Engineer: The surface in question on bacterial 3-dehydroquinate dehydratase takes in the N-terminal loop, a helix and the neighbouring strand. The binder is a nanobody.

The target sequence is: MNGAFDMTKVLVVHGAGINMRGKFQVEIFGTATMDDYTKQINEYASALGVEVEIFHSNIEGEVINKFYEAHEEGFDGAIINPAGYSSGHPALAAAITQVSFPTIEVHISNPAARGGSSEIAPACKGVITGFGLFGYNIALKGILDMSS

The starting nanobody is: QVQLVESGGGSVQAGGSLRLSCVASGDTLNIAAMGWFRQAPGKEREGVAALNLVRGSTYYADSVKGRFTVSLDNAKNTVYLQMNSLKPEDTALYYCAAHVLIISETGNVKIKEYWGQGTQVTVSA

The two are predicted to dock like this:
Amino acid sequence: MNGAFDMTKVLVVHGAGINMRGKFQVEIFGTATMDDYTKQINEYASALGVEVEIFHSNIEGEVINKFYEAHEEGFDGAIINPAGYSSGHPALAAAITQVSFPTIEVHISNPAARGGSSEIAPACKGVITGFGLFGYNIALKGILDMSS
Amino acid sequence: QVQLVESGGGSVQAGGSLRLSCVASGDTLNIAAMGWFRQAPGKEREGVAALNLVRGSTYYADSVKGRFTVSLDNAKNTVYLQMNSLKPEDTALYYCAAHVLIISETGNVKIKEYWGQGTQVTVSA
Repeated sequence: MNGAFDMTKVLVVHGAGINMRGKFQVEIFGTATMDDYTKQINEYASALGVEVEIFHSNIEGEVINKFYEAHEEGFDGAIINPAGYSSGHPALAAAITQVSFPTIEVHISNPAARGGSSEIAPACKGVITGFGLFGYNIALKGILDMSS
Repeated sequence: QVQLVESGGGSVQAGGSLRLSCVASGDTLNIAAMGWFRQAPGKEREGVAALNLVRGSTYYADSVKGRFTVSLDNAKNTVYLQMNSLKPEDTALYYCAAHVLIISETGNVKIKEYWGQGTQVTVSA
């Protein structure tokens, strides 16, 4: 069925600490909460005709397992906002490299403007920073284009 | 929440044409794809032709390429299957199907699949 309809399915991963958005570092990330992120991502996905599964964990192993589950289930792409997983997590970077679909890294702010970098980025197909929540829309469109 | 009603089936001689229609009603604004499937006696259901309404892409099974055309009348929420140069091998029960976007209880965008009851196409030699 799905192959004939050409439907796209995307995993969206929110990394360590995303559950505190709207509470911590508001001057950098704004006032939107993780629930606000979910609402906005679903609106983007609905408008684009993309199926999404949104997942968050502060436990690296659960995130790694989620990537492998998505691989086994035949997902077409992933988006990761790594947050606290940006550095020191080579096992997560390895999982992203190994799965059959591309991953796009998204950040609300631009970490490079603050001297930051991401060790997840080399495992990803692309990186989108500094567009706020709209970065998720750009990432979904990117995955949709690569799937066509 | 979406109902699909097929029409246009019937009997025709080989080389003839038929046009199938599928009218969608209910919550049609969230339909992301529509298409046609068929099942011949003793065979598994197979995809025939489909439209992705968001991306505008089309799918055709190899066995029908160049003979069948899928199209949409968006104003009427109707998908069509124009079947030309029909062969006895095209004899089957033809089903309309749709993928509808829904928000699940967990807040994820999911696809729900709807089916019509089917319309018979019989092609005699």

Analyst: Every structure and outcome here is a model's prediction, with no binding measurement behind it. Numbering runs sequentially along each chain, without an antibody scheme, and all substitutions are in the binder.

Engineer: What comes of tryptophan in place of Ala32, tyrosine in place of Gly35 and arginine in place of Ala98?

Analyst: Predicted binding is reduced. The nanobody has no reliable placement on the target, with or without this extra bulk in CDR1 and CDR3.

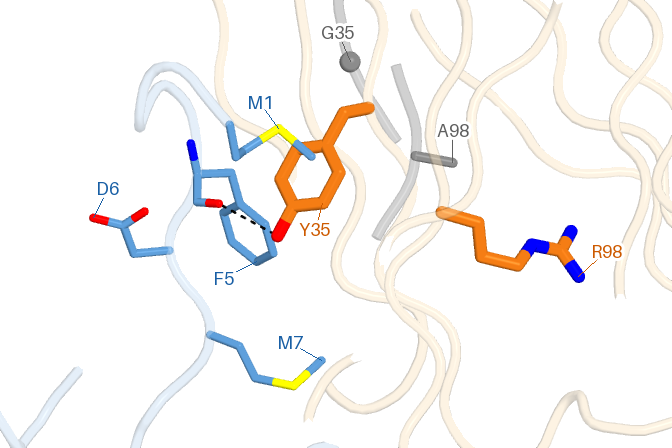
Tyr35 and Arg98 near target Phe5 and Asp6, with old side chains gray, new ones orange and target residues blue. Each close-up shows one of several predicted models, with close polar atoms joined by dashes; the text follows the consensus of the predictions, so the two can differ.

Engineer: And glycine in place of Arg55, isoleucine in place of Leu101, valine in place of Asn108 and serine in place of Glu113?

Analyst: The modelled interaction gets weaker. CDR2 and CDR3 each lose a charge, but no dependable contacts explain the result.

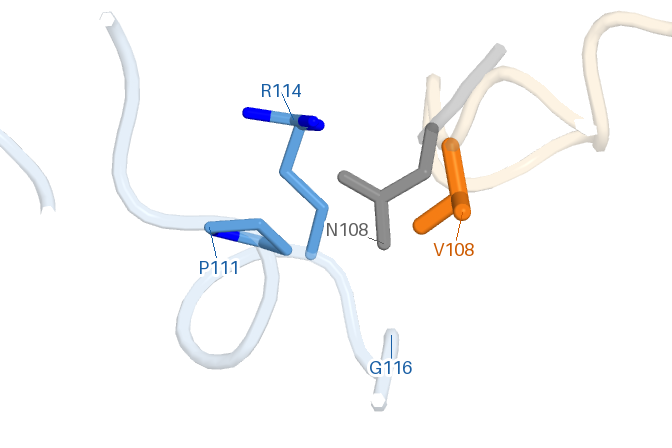
Val108 near target Pro111 and Arg114, with the old binder overlaid on the new pose.

Engineer: What about proline in place of Gly35 and histidine in place of Leu101?

Analyst: That is predicted to impair binding. Proline may strain the backbone, though the pose remains uncertain.

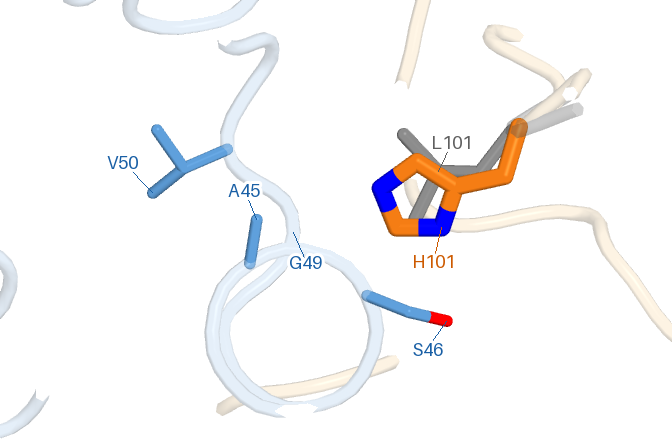
His101 near target Ala45 and Ser46.

Engineer: Next come tyrosine in place of Gly35, tryptophan in place of Ala50, glycine in place of Arg55 and isoleucine in place of His99.

Analyst: The round is predicted to be deleterious. Altering all three loops, with added aromatics, produces no settled interface.

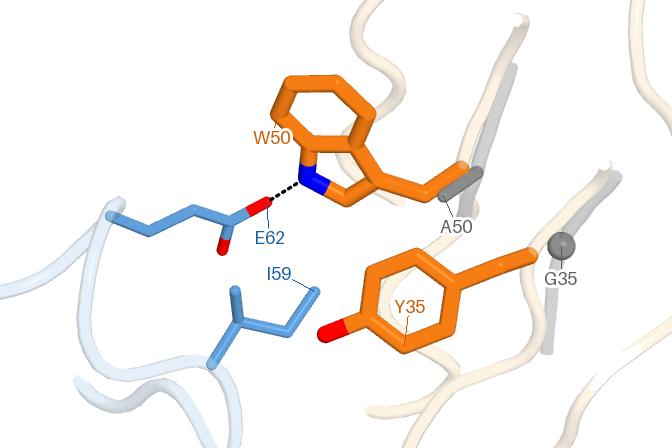
Trp50 and Tyr35 near target Ile59 and Glu62, with the old binder overlaid on the new pose.

Engineer: How about leucine in place of Gly107 and serine in place of Val109?

Analyst: This CDR3 pair is predicted to diminish binding. Losing glycine's flexibility could matter, but the docking is too uncertain to tell.

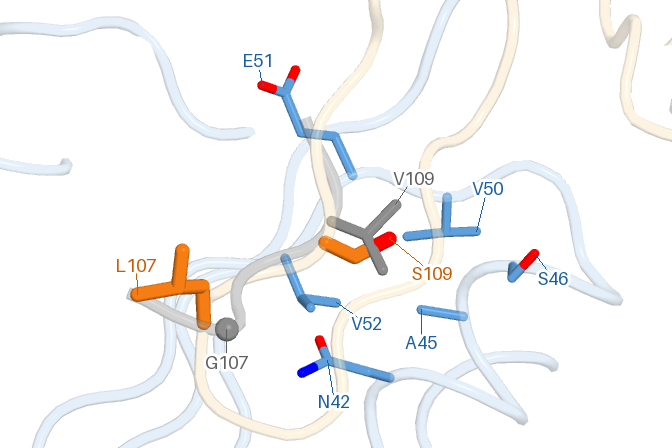
Ser109 and Leu107 near target Asn42 and Val52.

Engineer: And phenylalanine in place of Met34, valine in place of Ala50 and leucine in place of His99?

Analyst: Predicted binding is essentially unchanged. These hydrophobic substitutions, one per loop, leave the placement unresolved and are not kept.

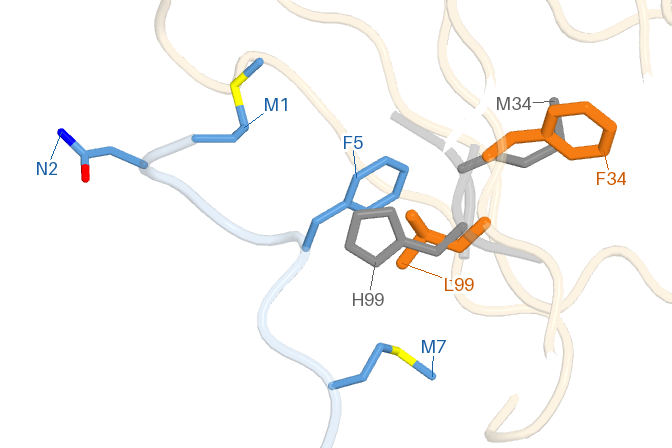
Leu99 and Phe34 near target Phe5 and Met7.

Engineer: Within CDR3, what of asparagine in place of His99, lysine in place of Leu101, arginine in place of Asn108 and glutamine in place of Val109?

Analyst: They are predicted to impair binding. The new amides and positive charges find no reliable partners.

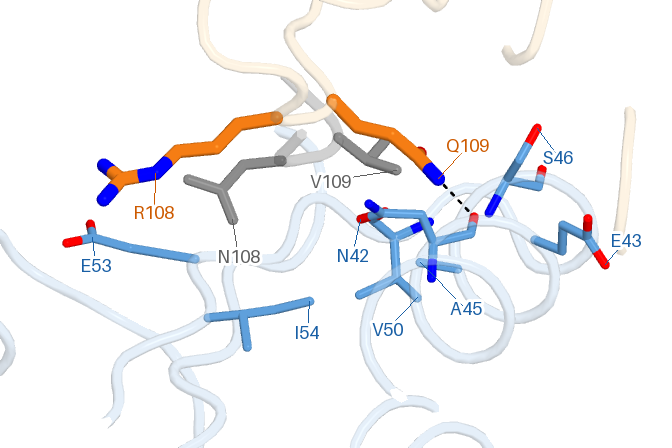
Gln109 and Arg108 near target Asn42 and Glu53.

Engineer: Then tryptophan in place of Val54, glutamate in place of Arg55, glutamine in place of Val109 and lysine in place of Ile111?

Analyst: Predicted binding is reduced. CDR2 has a charge reversed and CDR3 becomes more polar, but without a credible pose the cause stays open.

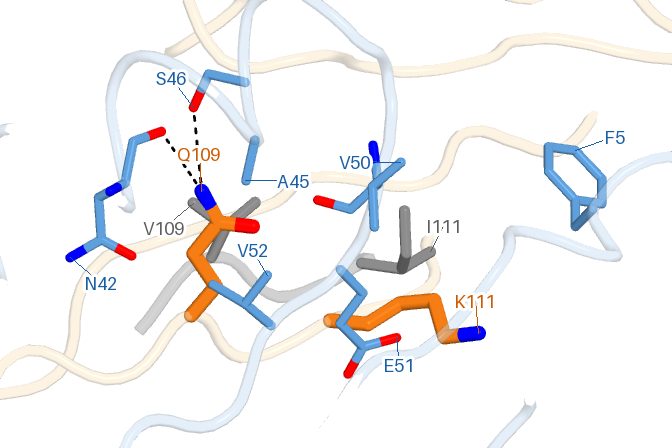
Gln109 and Lys111 near target Val50 and Glu51.

Engineer: What follows from threonine in place of Ser57, arginine in place of Leu101 and leucine in place of Val109?

Analyst: The modelled interaction gets weaker, again without interpretable contacts. The starting nanobody is still the parent sequence.

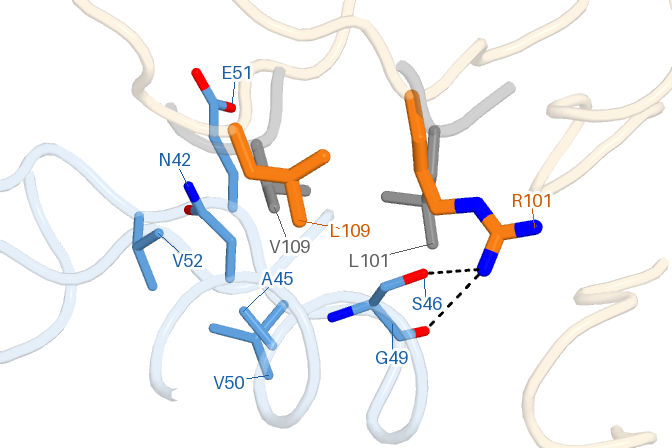
Leu109 and Arg101 near target Ser46 and Val52.

Engineer: And histidine in place of Asn108 with asparagine in place of Val109?

Analyst: Predicted binding is improved, and this becomes the parent sequence. CDR3 now has a defined position, with His108 against target Glu53. The backbone of Asn109 hydrogen-bonds to target Asn42 and the Val52 backbone, while its side chain bonds to the target's Val50 backbone. Valine's side chain cannot do that, which may explain the gain, although neither substitution is tested alone.

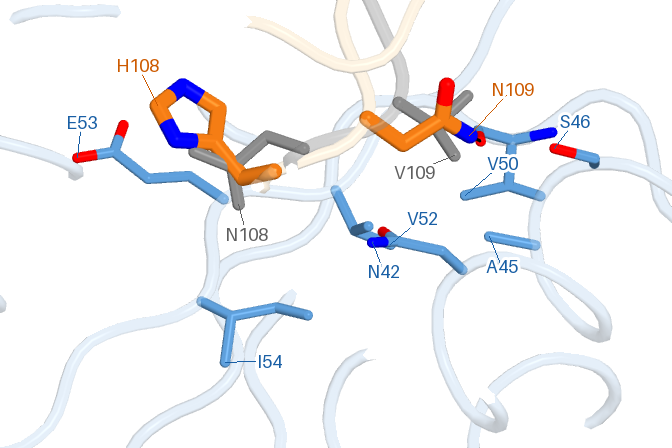
Asn109 and His108 near target Asn42, Val50, Val52 and Glu53.

Engineer: What about valine in place of Tyr59 and isoleucine in place of His99?

Analyst: The pair is predicted to be neutral, so the parent sequence stays. Position 59 in CDR2 trades target Ala4 for Asp6, and Ile99 rests on target Phe5 as histidine does. One set of contacts seems to replace a comparable one.

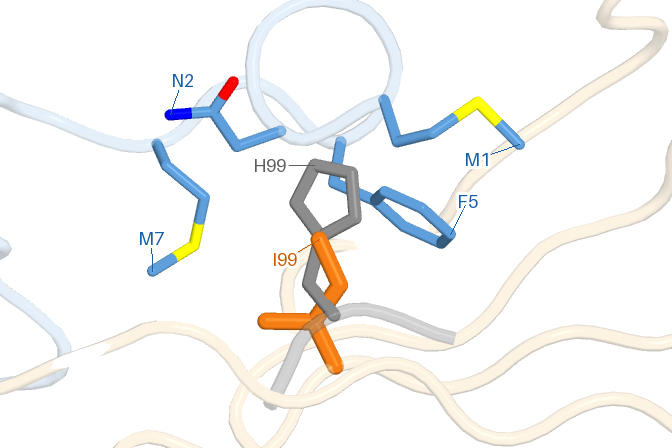
Ile99 near target Phe5 and Met7.

Engineer: Next are isoleucine in place of Ala33, tryptophan in place of Asn52, tyrosine in place of Val54 and isoleucine in place of Arg55.

Analyst: Predicted binding is sharply reduced, and the defined pose disappears. In the parent sequence, Ala33 touches target Phe5, Val54 meets target Leu48 and Gly49, and Asn52 and Arg55 hydrogen-bond to the target backbone. Arg55 also forms a salt bridge with target Asp6. The replacements probably crowd this patch while removing its polar links.

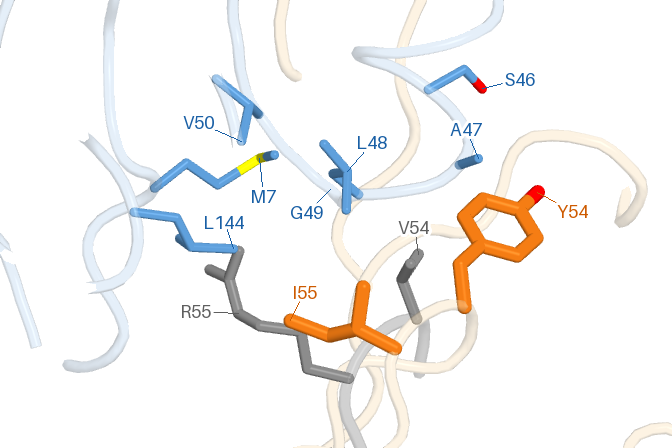
Tyr54 and Ile55 near target Leu48 and Gly49.

Engineer: How do leucine in place of Val54, arginine in place of Leu101 and arginine in place of Ile103 fare?

Analyst: They are predicted to boost binding and are carried forward. The pose shifts, and position 54 moves from target Leu48 and Gly49 to Ser46. Where Leu101 only touches that serine, Arg101 hydrogen-bonds to it and leans on target Asn42, which position 103 releases. A long hydrogen-bond donor plausibly suits this polar helix face, but Arg101 also appears in an earlier losing round, so context seems to matter.

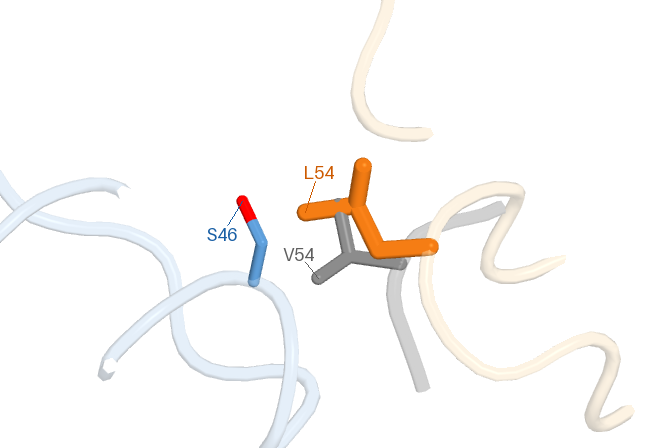
Leu54 near target Ser46, with the old binder overlaid on the new pose.

Engineer: And serine in place of Asn30, threonine in place of Ser57, asparagine in place of His99 and aspartate in place of Ser104?

Analyst: The modelled interaction gets much stronger, giving a new parent sequence. Asn99 gives up histidine's contacts with target Glu51, stays against target Phe5 and gains a hydrogen bond to its backbone. As the pose shifts, Arg55 reaches target Leu144 and Arg101 bonds to the target's Ser46 backbone. The other three substitutions make no consistent contact, so the compact amide is a plausible contributor. However, it is not isolated here, and it fails to rescue the earlier round containing it.

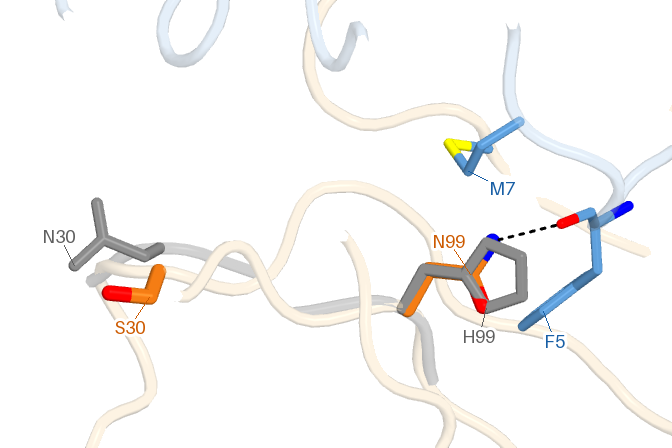
Asn99 and Ser30 with target Phe5 and Met7, the old binder overlaid on the new pose.

Engineer: What of proline in place of Ala97, serine in place of Asn99, lysine in place of Arg101 and leucine in place of Ile111?

Analyst: These are predicted to impair binding severely, leaving no trustworthy pose. All four original residues engage the target: Ala97 and Asn99 at its Phe5, Arg101 at its Ser46, and Ile111 at its Met7 and Glu51. Proline may distort CDR3, and the others may lack the necessary reach or shape.

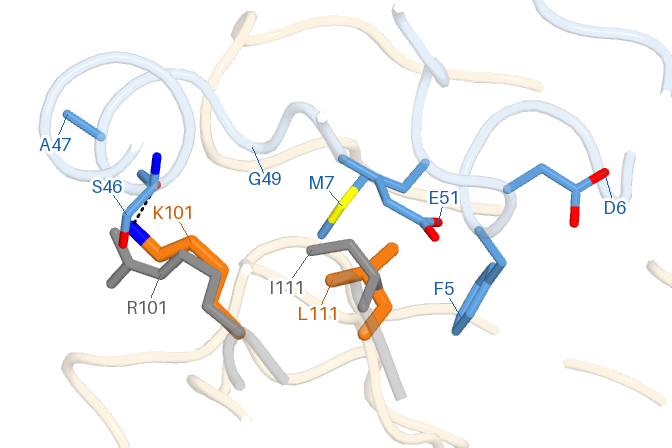
Leu111 and Lys101 near target Met7, Ser46 and Glu51.

Engineer: Then isoleucine in place of Met34, aspartate in place of Gly56, valine in place of Ile102 and serine in place of Thr106?

Analyst: The round is predicted to be beneficial, and all four join the parent sequence. Position 34 only grazes target Phe5 before and after, and the rest make no lasting contact, so the effect looks indirect. His108 gains contact with target Val52, and Lys110 forms a salt bridge with target Glu53, perhaps outweighing the approach of negatively charged Asp104 to that glutamate.

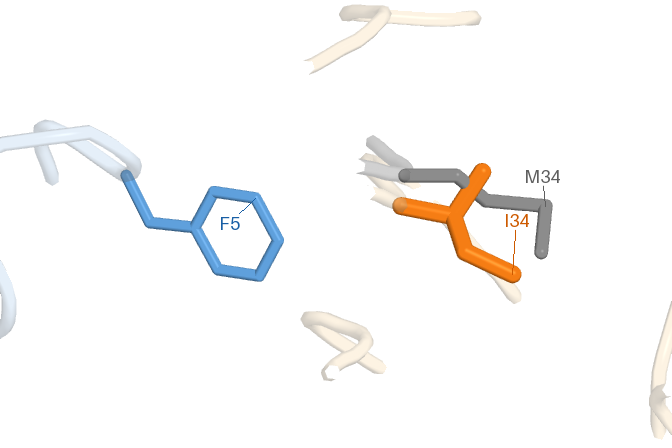
Ile34 near target Phe5.

Engineer: How about lysine in place of Arg55 and valine in place of Ile111?

Analyst: Predicted binding is greatly reduced, and the placement becomes uncertain. Arg55 normally bonds to the target's Leu48 backbone and lies against its Leu144, while Ile111 covers target Met7, Gly49 and Glu51. Lysine keeps the charge without the flat guanidinium group, and valine is one carbon smaller. Either loss could be responsible.

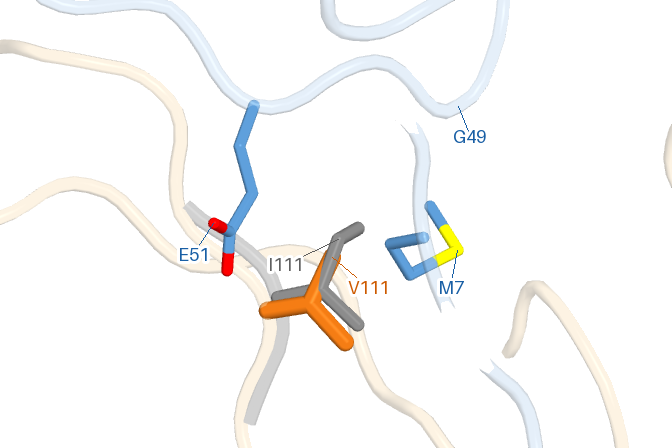
Val111 near target Met7, Gly49 and Glu51.

Engineer: And serine in place of Gly35, lysine in place of Arg103, leucine in place of Gly107 and tyrosine in place of His108?

Analyst: The modelled interaction gets far weaker, with no dependable docking. In the parent sequence, Gly35 brushes target Phe5, Arg103 and the Gly107 backbone engage target Asn42, and His108 lies along target Val52 to Ile54. Larger residues at 107 and 108 may disrupt that fit.

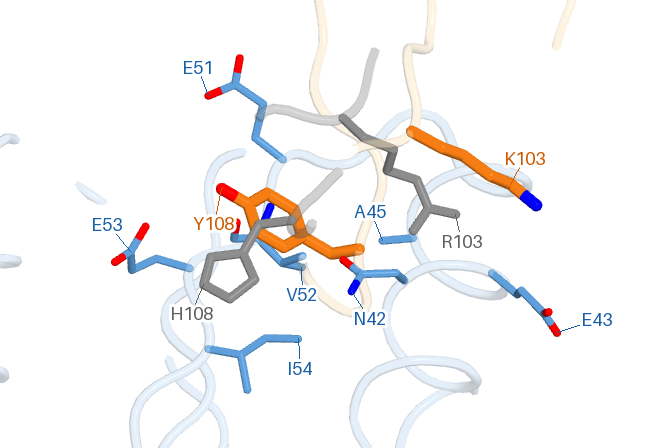
Tyr108 and Lys103 near target Asn42 and Glu53, with the variant overlaid on the earlier pose.

Engineer: Which design comes out best overall?

Analyst: The parent sequence from round sixteen, with a confidently modelled interface and predicted binding far improved over the start: QVQLVESGGGSVQAGGSLRLSCVASGDTLSIAAIGWFRQAPGKEREGVAALNLLRDTTYYADSVKGRFTVSLDNAKNTVYLQMNSLKPEDTALYYCAANVRVRDESGHNKIKEYWGQGTQVTVSA

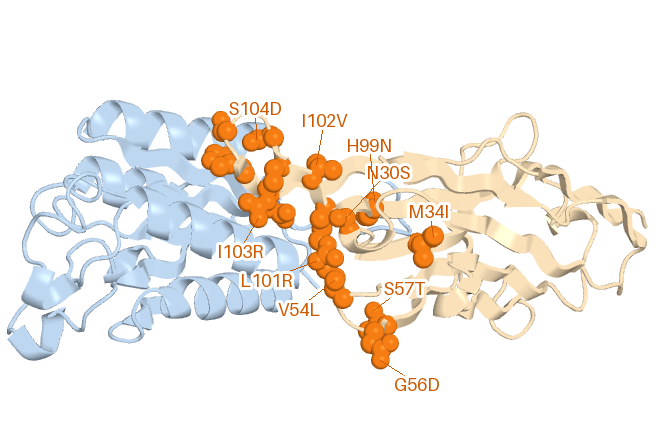
The whole complex, with the target pale blue, the binder pale orange and side chains that differ from the start as orange spheres.

Engineer: So what does this target want from a binder?

Analyst: The predictions favor a CDR3 that runs along the target's Glu51 to Ile54 strand, held by backbone hydrogen bonds. That stretch has glycine at 107, histidine at 108, a short amide at 109, a positive charge at 110 for target Glu53, and isoleucine at 111. Target Phe5 nestles among binder Ala33, Ala50, Ala97, Asn99 and framework Phe37, while binder arginines at 55 and 101 reach the backbone at the end of the target helix.

The predictions argue against bulk around target Phe5, proline at the base of CDR3, and assuming that lysine can replace arginine or that other aliphatic residues can replace Ile111. Each of these cautions rests on substitutions made in groups.